An arginine on one of the target's helices stood out at this site, touched by four successive turns of the starting binder's first helix. The target was a DUF1353 domain-containing protein from Pseudomonas, and its partner was a 73-residue minibinder. None of these binders was made or assayed; all structures and binding effects were computed predictions.

Target sequence: MSRTYPYFDAPLDTRYDAEGSRLLGRDHWRVLQPFRLILSKRQWVFVPAGVLTDGGTIPRIALSLVSPWGKLGQAYVMHDQLCEYLSITVDGAPINISRARCDSLLYVALDVLGATKKEIAVVAGAVELYRNLSQANLPSNMSMKRSLESKWM

Starting binder sequence: SAYLLLSYIEDDLRDPGELDEEDREDFRRIHRRLKRGDERAERVFREYYDRYMDAPDADEARRIFRELARELR

Predicted complex (target, then binder):
């Protein structure tokens, strides 16, 4: 049975990471296997194994409106990766993309995972709120996170 | 849902440069049709999607979008 674009080529598979959680100051999980959102035969979003995630920025700021670990969690993990590096893969090489494209890809991924139009609208509202707030709050353990990720396997 | 993919395509075309007003009007028109569930618009959009995503550069991608827009006039 052939698949139509777009689709995820593997599930989100995570394991709680006690050392990473301690060093980063809140609960984190490791992505155990890589996955891609396949947009076409030449274009995809790549999330590597070893990525540390706290369940996603959007669910954290949306609190009671969305859940990070339900069927939509894979989209939130993907979106955090997109926003961190601002790139997609085209023919095996990274291509720089805007934040607007990262947000559009979040909504595409949510749709692929079975989100309703209402659920996508709620997430879009959270994205707008996050953009309005991000100038005022810039916490970062990014160098620690990247160091821990680079040592995976 | 095709209308979300169209929104992604619009953002993609904006990244290499600004869209002209005719392109923006075409996006709005096609977006409205896809969002309301227009079956012909959906079918035509899907026929062009793979070509668009596999285009080698932004100029070819823009040409493919304009071909799609003409077909859905």
């Amino acid at each position: 049975m052939s698949r139509t674009y777009p689709y995820f080529d593997a599930p989100l598979d995570t394991r709680y990471d006690a050392e990473g959680s301690r060093l980063l100051g809140r609960d984190h999980w490791r992505v155990l296997q890589p996955f891609r959102l396949i947009l076409s035969k030449r274009q995809w979003v790549f999330v590597p194994a070893g990525v540390l995630t706290d369940g996603g920025t959007i669910p954290r700021i949306a609190l009671s409106l969305v859940s990070p670990w339900g069927k939509l969690g894979q989209a939130y993990v993907m979106h955090d990766q997109l926003c961190e590096y601002l790139s997609i893969t085209v023919d095996g090489a990274p291509i720089n993309i805007s934040r607007a494209r990262c947000d559009s890809l979040l909504y595409v991924a949510l749709d692929v995972l079975g989100a309703t139009k209402k659920e996508i609208a709620v997430v879009a509202g959270a994205v707008e709120l996050y953009r309005n707030l991000s100038q005022a709050n810039l916490p970062s353990n990014m160098s620690m996170k990247r160091s821990l990720e680079s040592k995976w396997m | 849902s095709a209308y979300l993919l169209l929104s992604y395509i619009e953002d993609d075309l904006r990244d290499p440069g600004e869209l002209d007003e005719e392109d923006r009007e075409d996006f709005r028109r096609i977006h409205r049709r896809l969002k309301r569930g227009d079956e012909r618009a959906e079918r035509v959009f899907r026929e062009y999607y793979d070509r668009y995503m596999d285009a080698p550069d932004a100029d070819e991608a823009r040409r493919i979008f304009r071909e799609l827009a003409r077909e859905l006039r």

That arginine, Arg101, met the binder's Tyr8, Asp11, Asp12 and Asp15. Earlier in the same binder helix, Leu4 and Leu5 lay against a patch of the target formed by Pro6, Tyr107, Val108 and Asp111. The binder's third helix reached the target's Tyr5 and the stretch from Leu39 to Gln43. Each trial made substitutions in the current lead, the best binder up to that point.

## Trial 1: Ser1 and Asp50

The binder received proline in place of Ser1, which had hydrogen-bonded to the target's Asp111 through backbone and side chain, and glutamine in place of Asp50, which had rested against the target's Tyr5. The pair was predicted to make it bind worse.

Pro1 touched Asp111 without either bond, Gln50 only grazed the target, and the binder's Arg46 lost its bond to the Tyr5 backbone. Proline's poor ability to donate hydrogen bonds may have mattered, but either substitution could have been responsible.

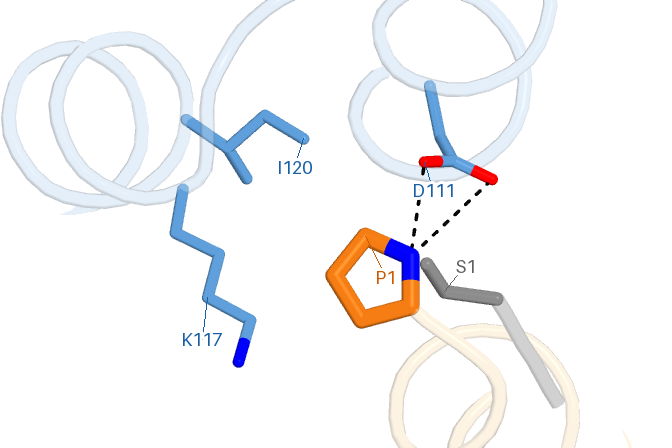
Proline (orange) in place of Ser1 (gray), with target residues Asp111, Lys117 and Ile120 in blue. The close-ups each come from a single predicted structure, whose polar contacts are dashed; the text goes by what most predictions agree on, which may be fewer bonds.

## Trial 2: Leu4

Lysine went in place of Leu4, which had lain against the target's Tyr107 and Asp111. My read of the prediction was a large loss in affinity.

Lys4 shifted to the target's Val108 and Ile120, and the binder's Ser1 lost its side-chain bond to Asp111. A charge among these nonpolar residues was probably costly.

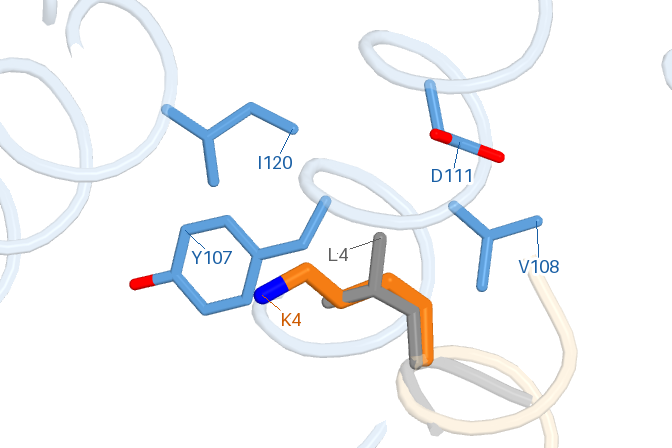
Lysine in place of Leu4, with the target's Tyr107, Val108, Asp111 and Ile120.

## Trial 3: Leu4 and Asp11

This trial put valine in place of Leu4, beside the target's Tyr107 and Asp111, and tyrosine in place of Asp11, which had touched the target's Ala100 and Arg101 and hydrogen-bonded to Ser104. With both, the binder's modelled hold was about unchanged, and neither was kept.

Val4 added contact with the target's Val108, while Tyr11 kept its neighbours but lost the hydrogen bond. The binder's Ser1 again lost its side-chain bond, so that loss alone seemed unlikely to explain the lysine result.

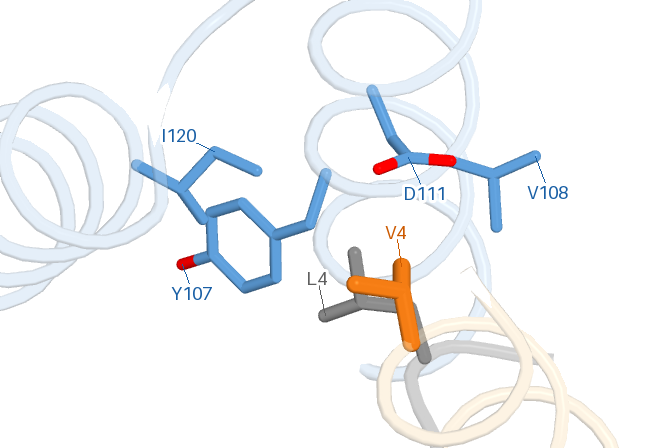
Valine in place of Leu4, with the target's Tyr107, Val108, Asp111 and Ile120.

## Trial 4: Asp54

Leucine was tried in place of Asp54, a third-helix residue that had leaned on the target's Lys41 and bonded through its backbone to Arg42. The computed effect was weaker binding.

Leu54 kept the backbone bond but moved its packing to Arg42. The target's Gln43 traded a hydrogen bond with the binder's Met53 for one with Tyr8. Removing an acid beside two basic residues plausibly cost electrostatic attraction.

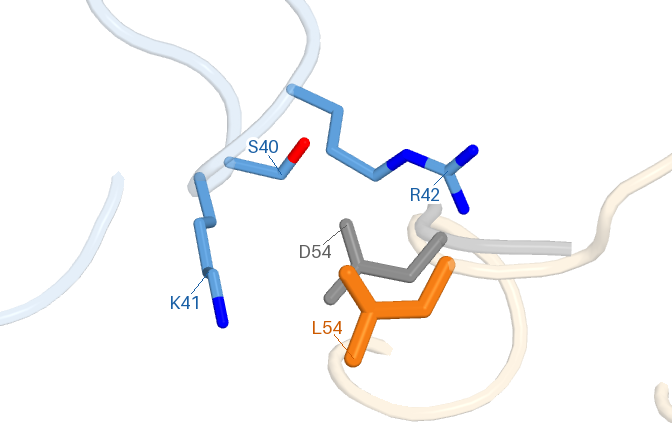
Leucine in place of Asp54, with the target's Ser40, Lys41 and Arg42.

## Trial 5: Leu5 and Asp54

Phenylalanine in place of Leu5, which had sat against the target's Pro6 and Val108, came with glutamate in place of Asp54, next to the target's Lys41 and Arg42. I read the prediction as a steep drop in affinity.

Phe5 kept the same partners, and Glu54 added a bond to the Lys41 backbone, although the binder's Asp11 left the target's Ala100. These contacts did not explain so large a loss.

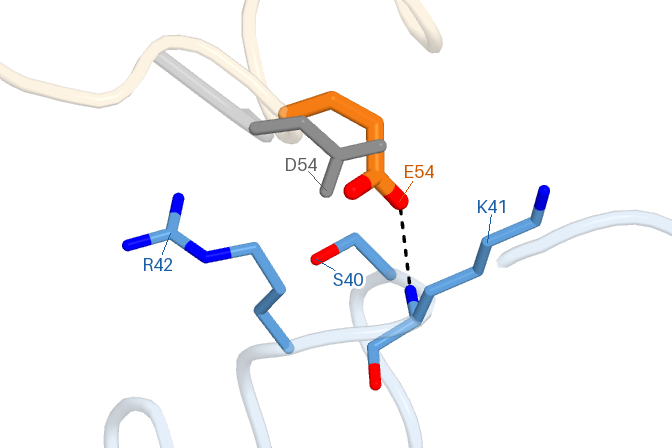
Glutamate in place of Asp54, with the target's Ser40, Lys41 and Arg42.

## Trial 6: Leu5

The only substitution was tryptophan in place of Leu5, the residue against the target's Pro6 and Val108. With it, the predicted hold loosened greatly.

No reliable bound arrangement emerged. The space probably suited leucine better than a bulky ring, which would also fit the phenylalanine result.

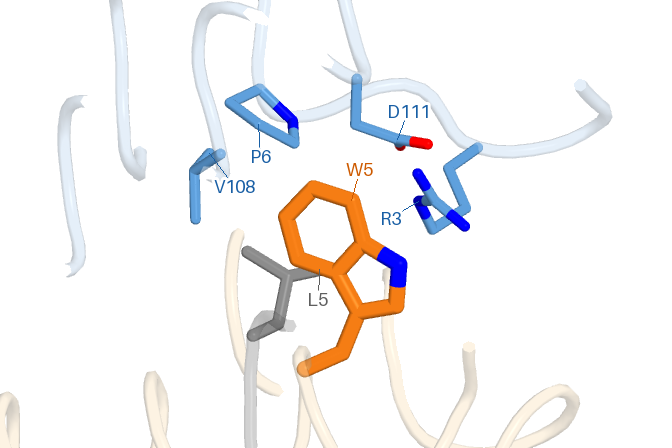
Tryptophan in place of Leu5, with the target's Arg3, Pro6, Val108 and Asp111.

## Trial 7: Asp12

Glutamate went in place of Asp12, which had formed a salt bridge with the target's Arg101. The binder was predicted to bind about as before, so the starting design remained the current lead.

Glu12 preserved both the bridge and the packing, suggesting that the flexible arginine could accommodate either length of acid.

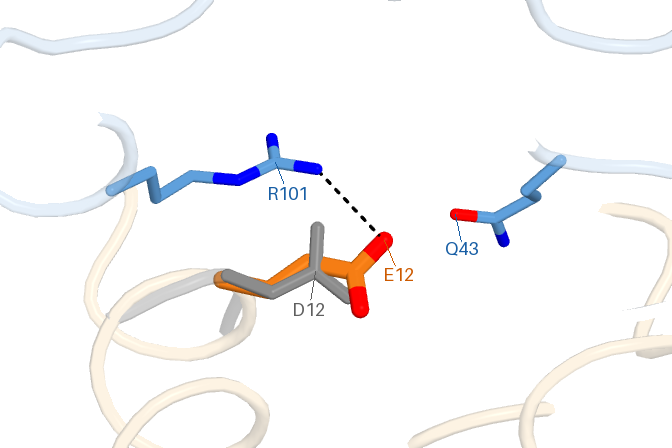
Glutamate in place of Asp12, with the target's Gln43 and Arg101.

## Trial 8: Asp50

The third helix received glutamate in place of Asp50, which had rested against the target's Tyr5. My read was a gain in predicted affinity, and this variant became the current lead.

Glu50 also touched Tyr5, and no new contact accounted for the gain. Its extra methylene may have fitted the ring better while retaining the charge that glutamine had lacked in trial 1.

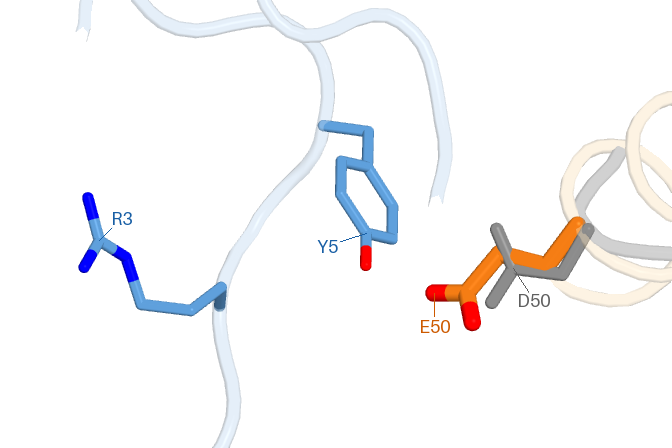
Glutamate in place of Asp50, with the target's Arg3 and Tyr5.

## Trial 9: Leu4 and Asp11

Phenylalanine in place of Leu4, beside the target's Tyr107 and Asp111, was paired with serine in place of Asp11, which had met the target's Ala100, Arg101 and Ser104. The computed hold stayed much the same, and the pair was set aside.

Phe4 additionally reached the target's Val108 and Ile120, Ser11 retained only Arg101, and the binder's Ser1 lost its side-chain bond. Wider packing may have offset the lost bonds, or each substitution may have mattered little.

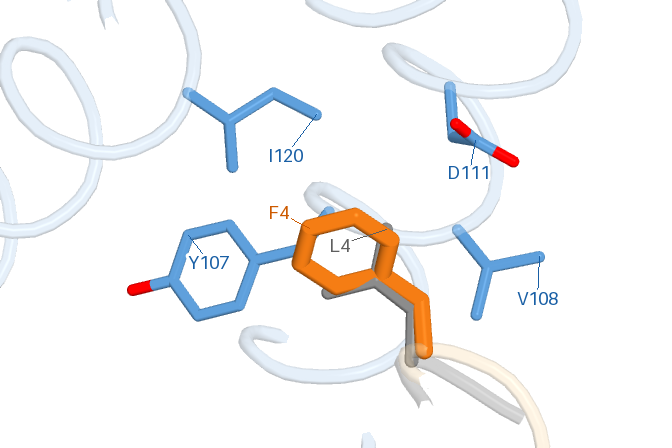
Phenylalanine in place of Leu4, with the target's Tyr107, Val108, Asp111 and Ile120.

## Trial 10: Ser1

Histidine was tried in place of Ser1, the terminal residue hydrogen-bonded to the target's Asp111. This was predicted to make the binder bind worse.

His1 kept both bonds and added packing against Asp111, so the contacts left the decline unexplained.

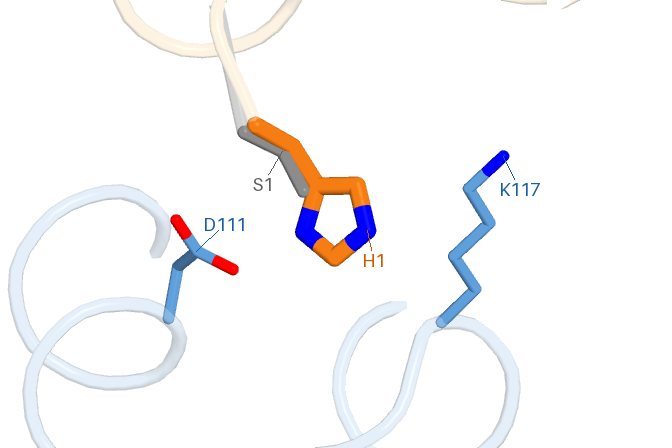
Histidine in place of Ser1, with the target's Asp111 and Lys117.

## Trial 11: Asp11 and Pro16

The first helix took asparagine in place of Asp11, which had contacted the target's Ala100, Arg101 and Ser104, and glutamine in place of Pro16, which had no lasting target contact. I read the prediction as a gain in affinity, and both entered the current lead.

Asn11 reproduced the old contacts. The binder's Asp15 gained a bond to the backbone of the target's Ser98, and the binder's Asp54 picked up packing against the target's Lys41. Removing proline may have relaxed the helix, or the neutral amide may have fitted better; the trial could not separate these.

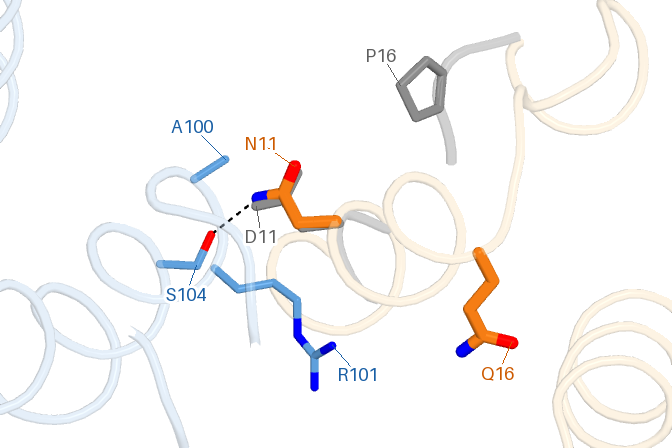
Asparagine in place of Asp11 and glutamine in place of Pro16, with the target's Ala100, Arg101 and Ser104.

## Trial 12: Tyr8 and Lys35

Aspartate went in place of Tyr8, which had hydrogen-bonded to the target's Arg101 and lain across it, Ser104 and Leu105. The second helix also took phenylalanine in place of Lys35, whose backbone had bonded to the target's Lys117. The modelled hold tightened, and both were carried forward.

Asp8 kept the packing, formed a salt bridge with Arg101 and bonded to Ser104. Phe35 added packing against Lys117. The binder's Asn11 gained a bond to the target's Ala100 backbone, while its Asp15 and Asp54 let go of Arg101 and Lys41, respectively. A better-placed acid could have helped, as could removing a positive charge near Lys117.

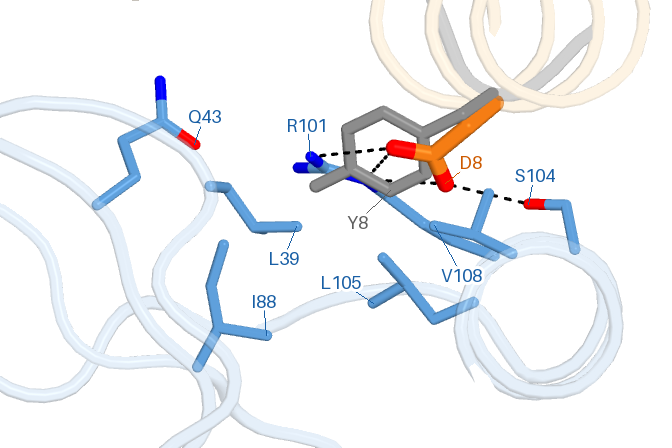
Aspartate in place of Tyr8, with target residues including Arg101, Ser104 and Leu105.

## Trial 13: Asp8 and Glu50

Two starting residues returned: tyrosine in place of Asp8, the partner of the target's Arg101 and Ser104, and aspartate in place of Glu50, against the target's Tyr5. The binder was predicted to bind far worse.

It could not be placed on the target with confidence. The direction agreed with trials 8 and 12, although each reversal's share remained unknown.

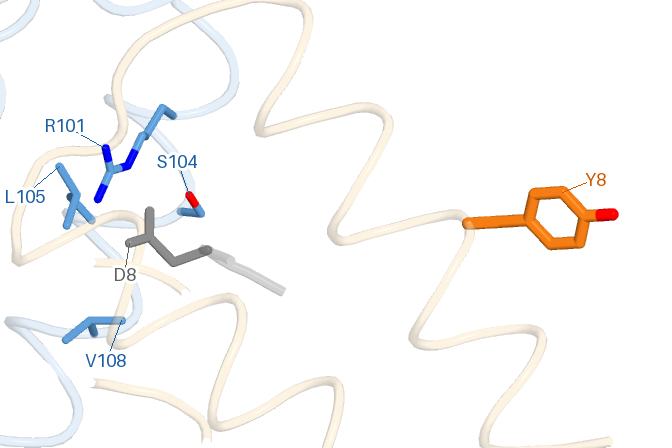
Tyrosine in place of Asp8, overlaid on the current lead's pose, with the target's Arg101, Ser104 and Leu105.

## Trial 14: Pro56

Glutamate was put in place of Pro56, a loop residue that had only brushed the target's Arg42. My read of the prediction was no real difference, and the current lead stood.

Glu56 also just skimmed Arg42, probably too peripherally for its charge to count.

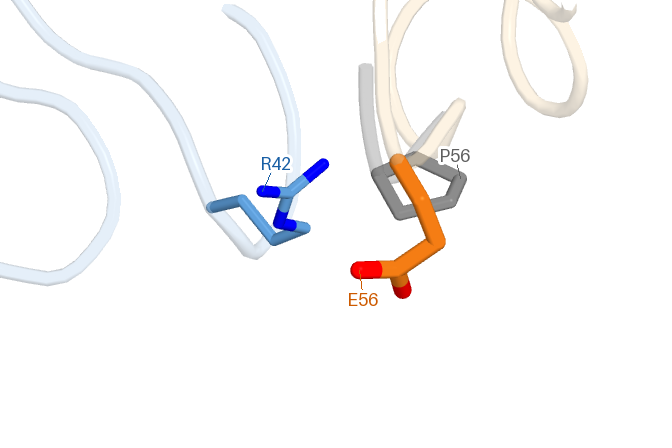
Glutamate in place of Pro56, with the target's Arg42.

## Trial 15: Tyr49 and Asp54

This trial combined leucine in place of Tyr49, which had bonded to the backbone of the target's Leu39, with glutamine in place of Asp54, by then bonded to the target's Ser40 and Arg42. The predicted hold loosened sharply.

There was no dependable complex to inspect. Leucine lacked tyrosine's hydroxyl and glutamine lacked aspartate's charge, so either might have unsettled the third helix's attachment.

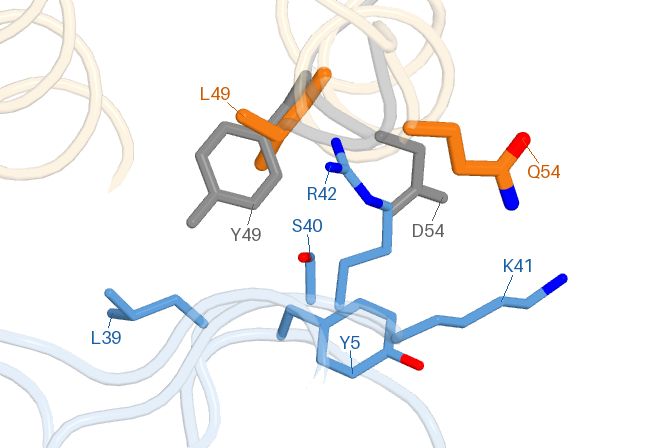
Leucine in place of Tyr49 and glutamine in place of Asp54, overlaid on the current lead's pose, with the target's Tyr5 and Leu39 to Arg42.

## Trial 16: Leu4 and Met53

Tryptophan went in place of Leu4, which had touched the target's Tyr107, Asp111 and Ile120, and isoleucine in place of Met53, which had lain along the target's Leu39, Ser40 and Gln43. Together they made computed binding much worse.

The binder's position became uncertain. Tryptophan may have been too large, or branched isoleucine unable to follow methionine's path; neither was tried alone.

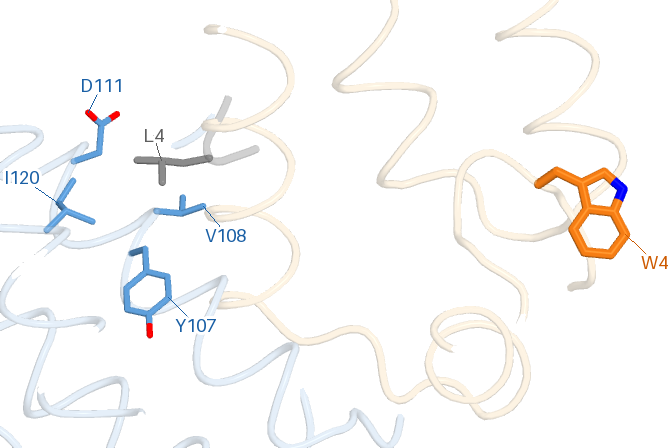
Tryptophan in place of Leu4, overlaid on the current lead's pose, with the target's Tyr107, Val108, Asp111 and Ile120.

## Trial 17: Asp8 and Asp54

Serine in place of Asp8, which had bridged to the target's Arg101, accompanied tryptophan in place of Asp54, which had bonded to the target's Ser40 and Arg42. I read this as a large loss in predicted affinity.

No trustworthy pose resulted. Removing two acids that had faced basic target residues was a plausible cause, though tryptophan's bulk could also have contributed.

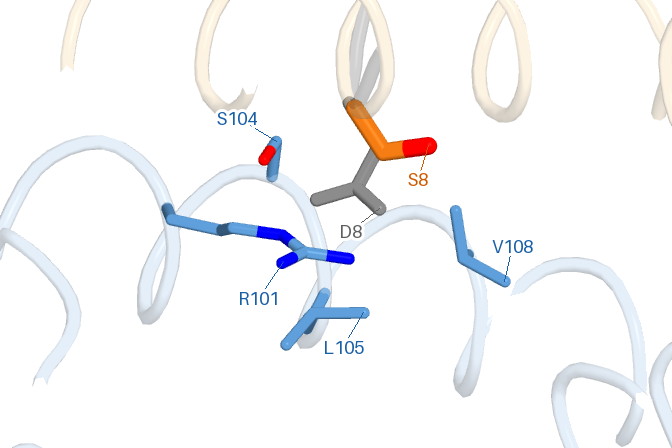
Serine in place of Asp8, overlaid on the current lead's pose, with the target's Arg101, Ser104 and Leu105.

## Trial 18: Ser1 and Asp8

The binder took tyrosine in place of Ser1, bonded to the target's Asp111, and tryptophan in place of Asp8, bonded to the target's Arg101 and Ser104. Its modelled hold became far looser.

Tyr1 lay against the target's Pro6 and Asp111, and Trp8 newly reached Leu39, Ile88 and Ile97, but both positions lost their polar bonds. So did the binder's Asn11, although its Asp15 regained a bridge to Arg101. The added nonpolar contact apparently could not replace that network.

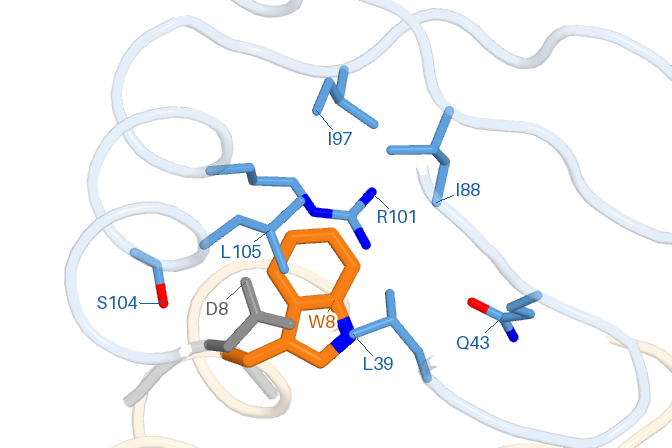
Tryptophan in place of Asp8, with target residues including Leu39, Ile88, Ile97 and Arg101.

## Trial 19: Leu4 and Ala55

Glutamate in place of Leu4, against the target's Tyr107, Asp111 and Ile120, came with leucine in place of Ala55, a loop residue whose backbone had bonded to the target's Arg42. The binder was expected to bind far worse.

Its placement was too doubtful to yield contacts. An acid beside Asp111 and nonpolar side chains was probably unfavourable, but a cost from Leu55 could not be excluded.

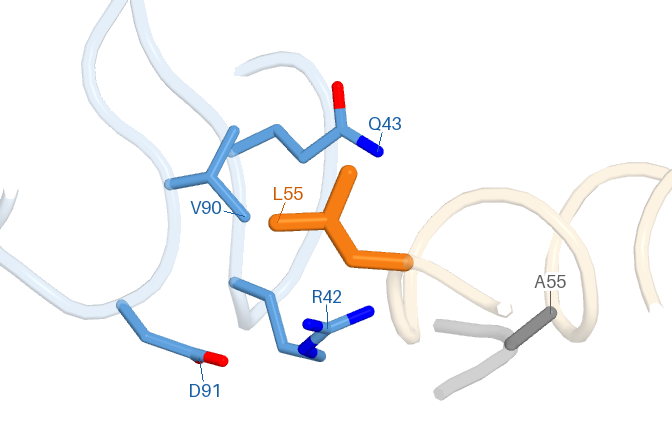
Leucine in place of Ala55, overlaid on the current lead's pose, with the target's Arg42, Gln43, Val90 and Asp91.

## The resulting design

The best design overall came from trial 12 and was predicted to bind far better than the start, with a confidently modelled interface. It carried aspartate in place of Tyr8, asparagine in place of Asp11, glutamine in place of Pro16, phenylalanine in place of Lys35 and glutamate in place of Asp50.

Final binder sequence: SAYLLLSDIENDLRDQGELDEEDREDFRRIHRRLFRGDERAERVFREYYERYMDAPDADEARRIFRELARELR

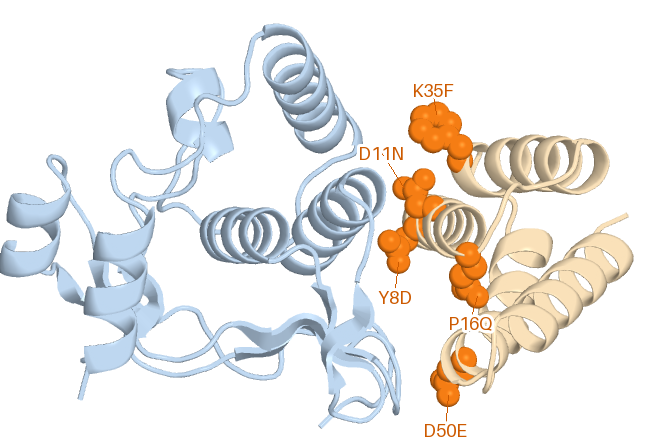
The final complex, with the target pale blue, the binder pale orange and side chains differing from the start as orange spheres.

## What the target wanted

The predictions favoured a compact polar network around the target's Arg101 and Ser104: aspartate at binder position 8, asparagine at 11 and either acid at 12. Asp8 arrived with Phe35, and Asn11 with Gln16, so the evidence supported them as pairs. Every variant that replaced Asp8 fared far worse, though each carried a second substitution.

Near the target's Tyr107 and Val108, the predictions favoured moderately sized nonpolar side chains. Binder position 4 accepted leucine and, in paired trials, valine or phenylalanine, while position 5 did best with leucine. Charge at 4 and aromatic bulk at 5 looked worth avoiding, and serine remained the best residue tried at position 1, facing the target's Asp111.

On the binder's third helix, they favoured Glu50 against the target's Tyr5, the only substitution to improve predicted binding on its own, and Asp54 beside the target's basic loop. The binder's Arg46, Tyr49, Met53 and Ala55 completed that side through hydrogen bonds involving backbone atoms, and no variant that replaced Tyr49, Met53, Asp54 or Ala55 matched the design it came from.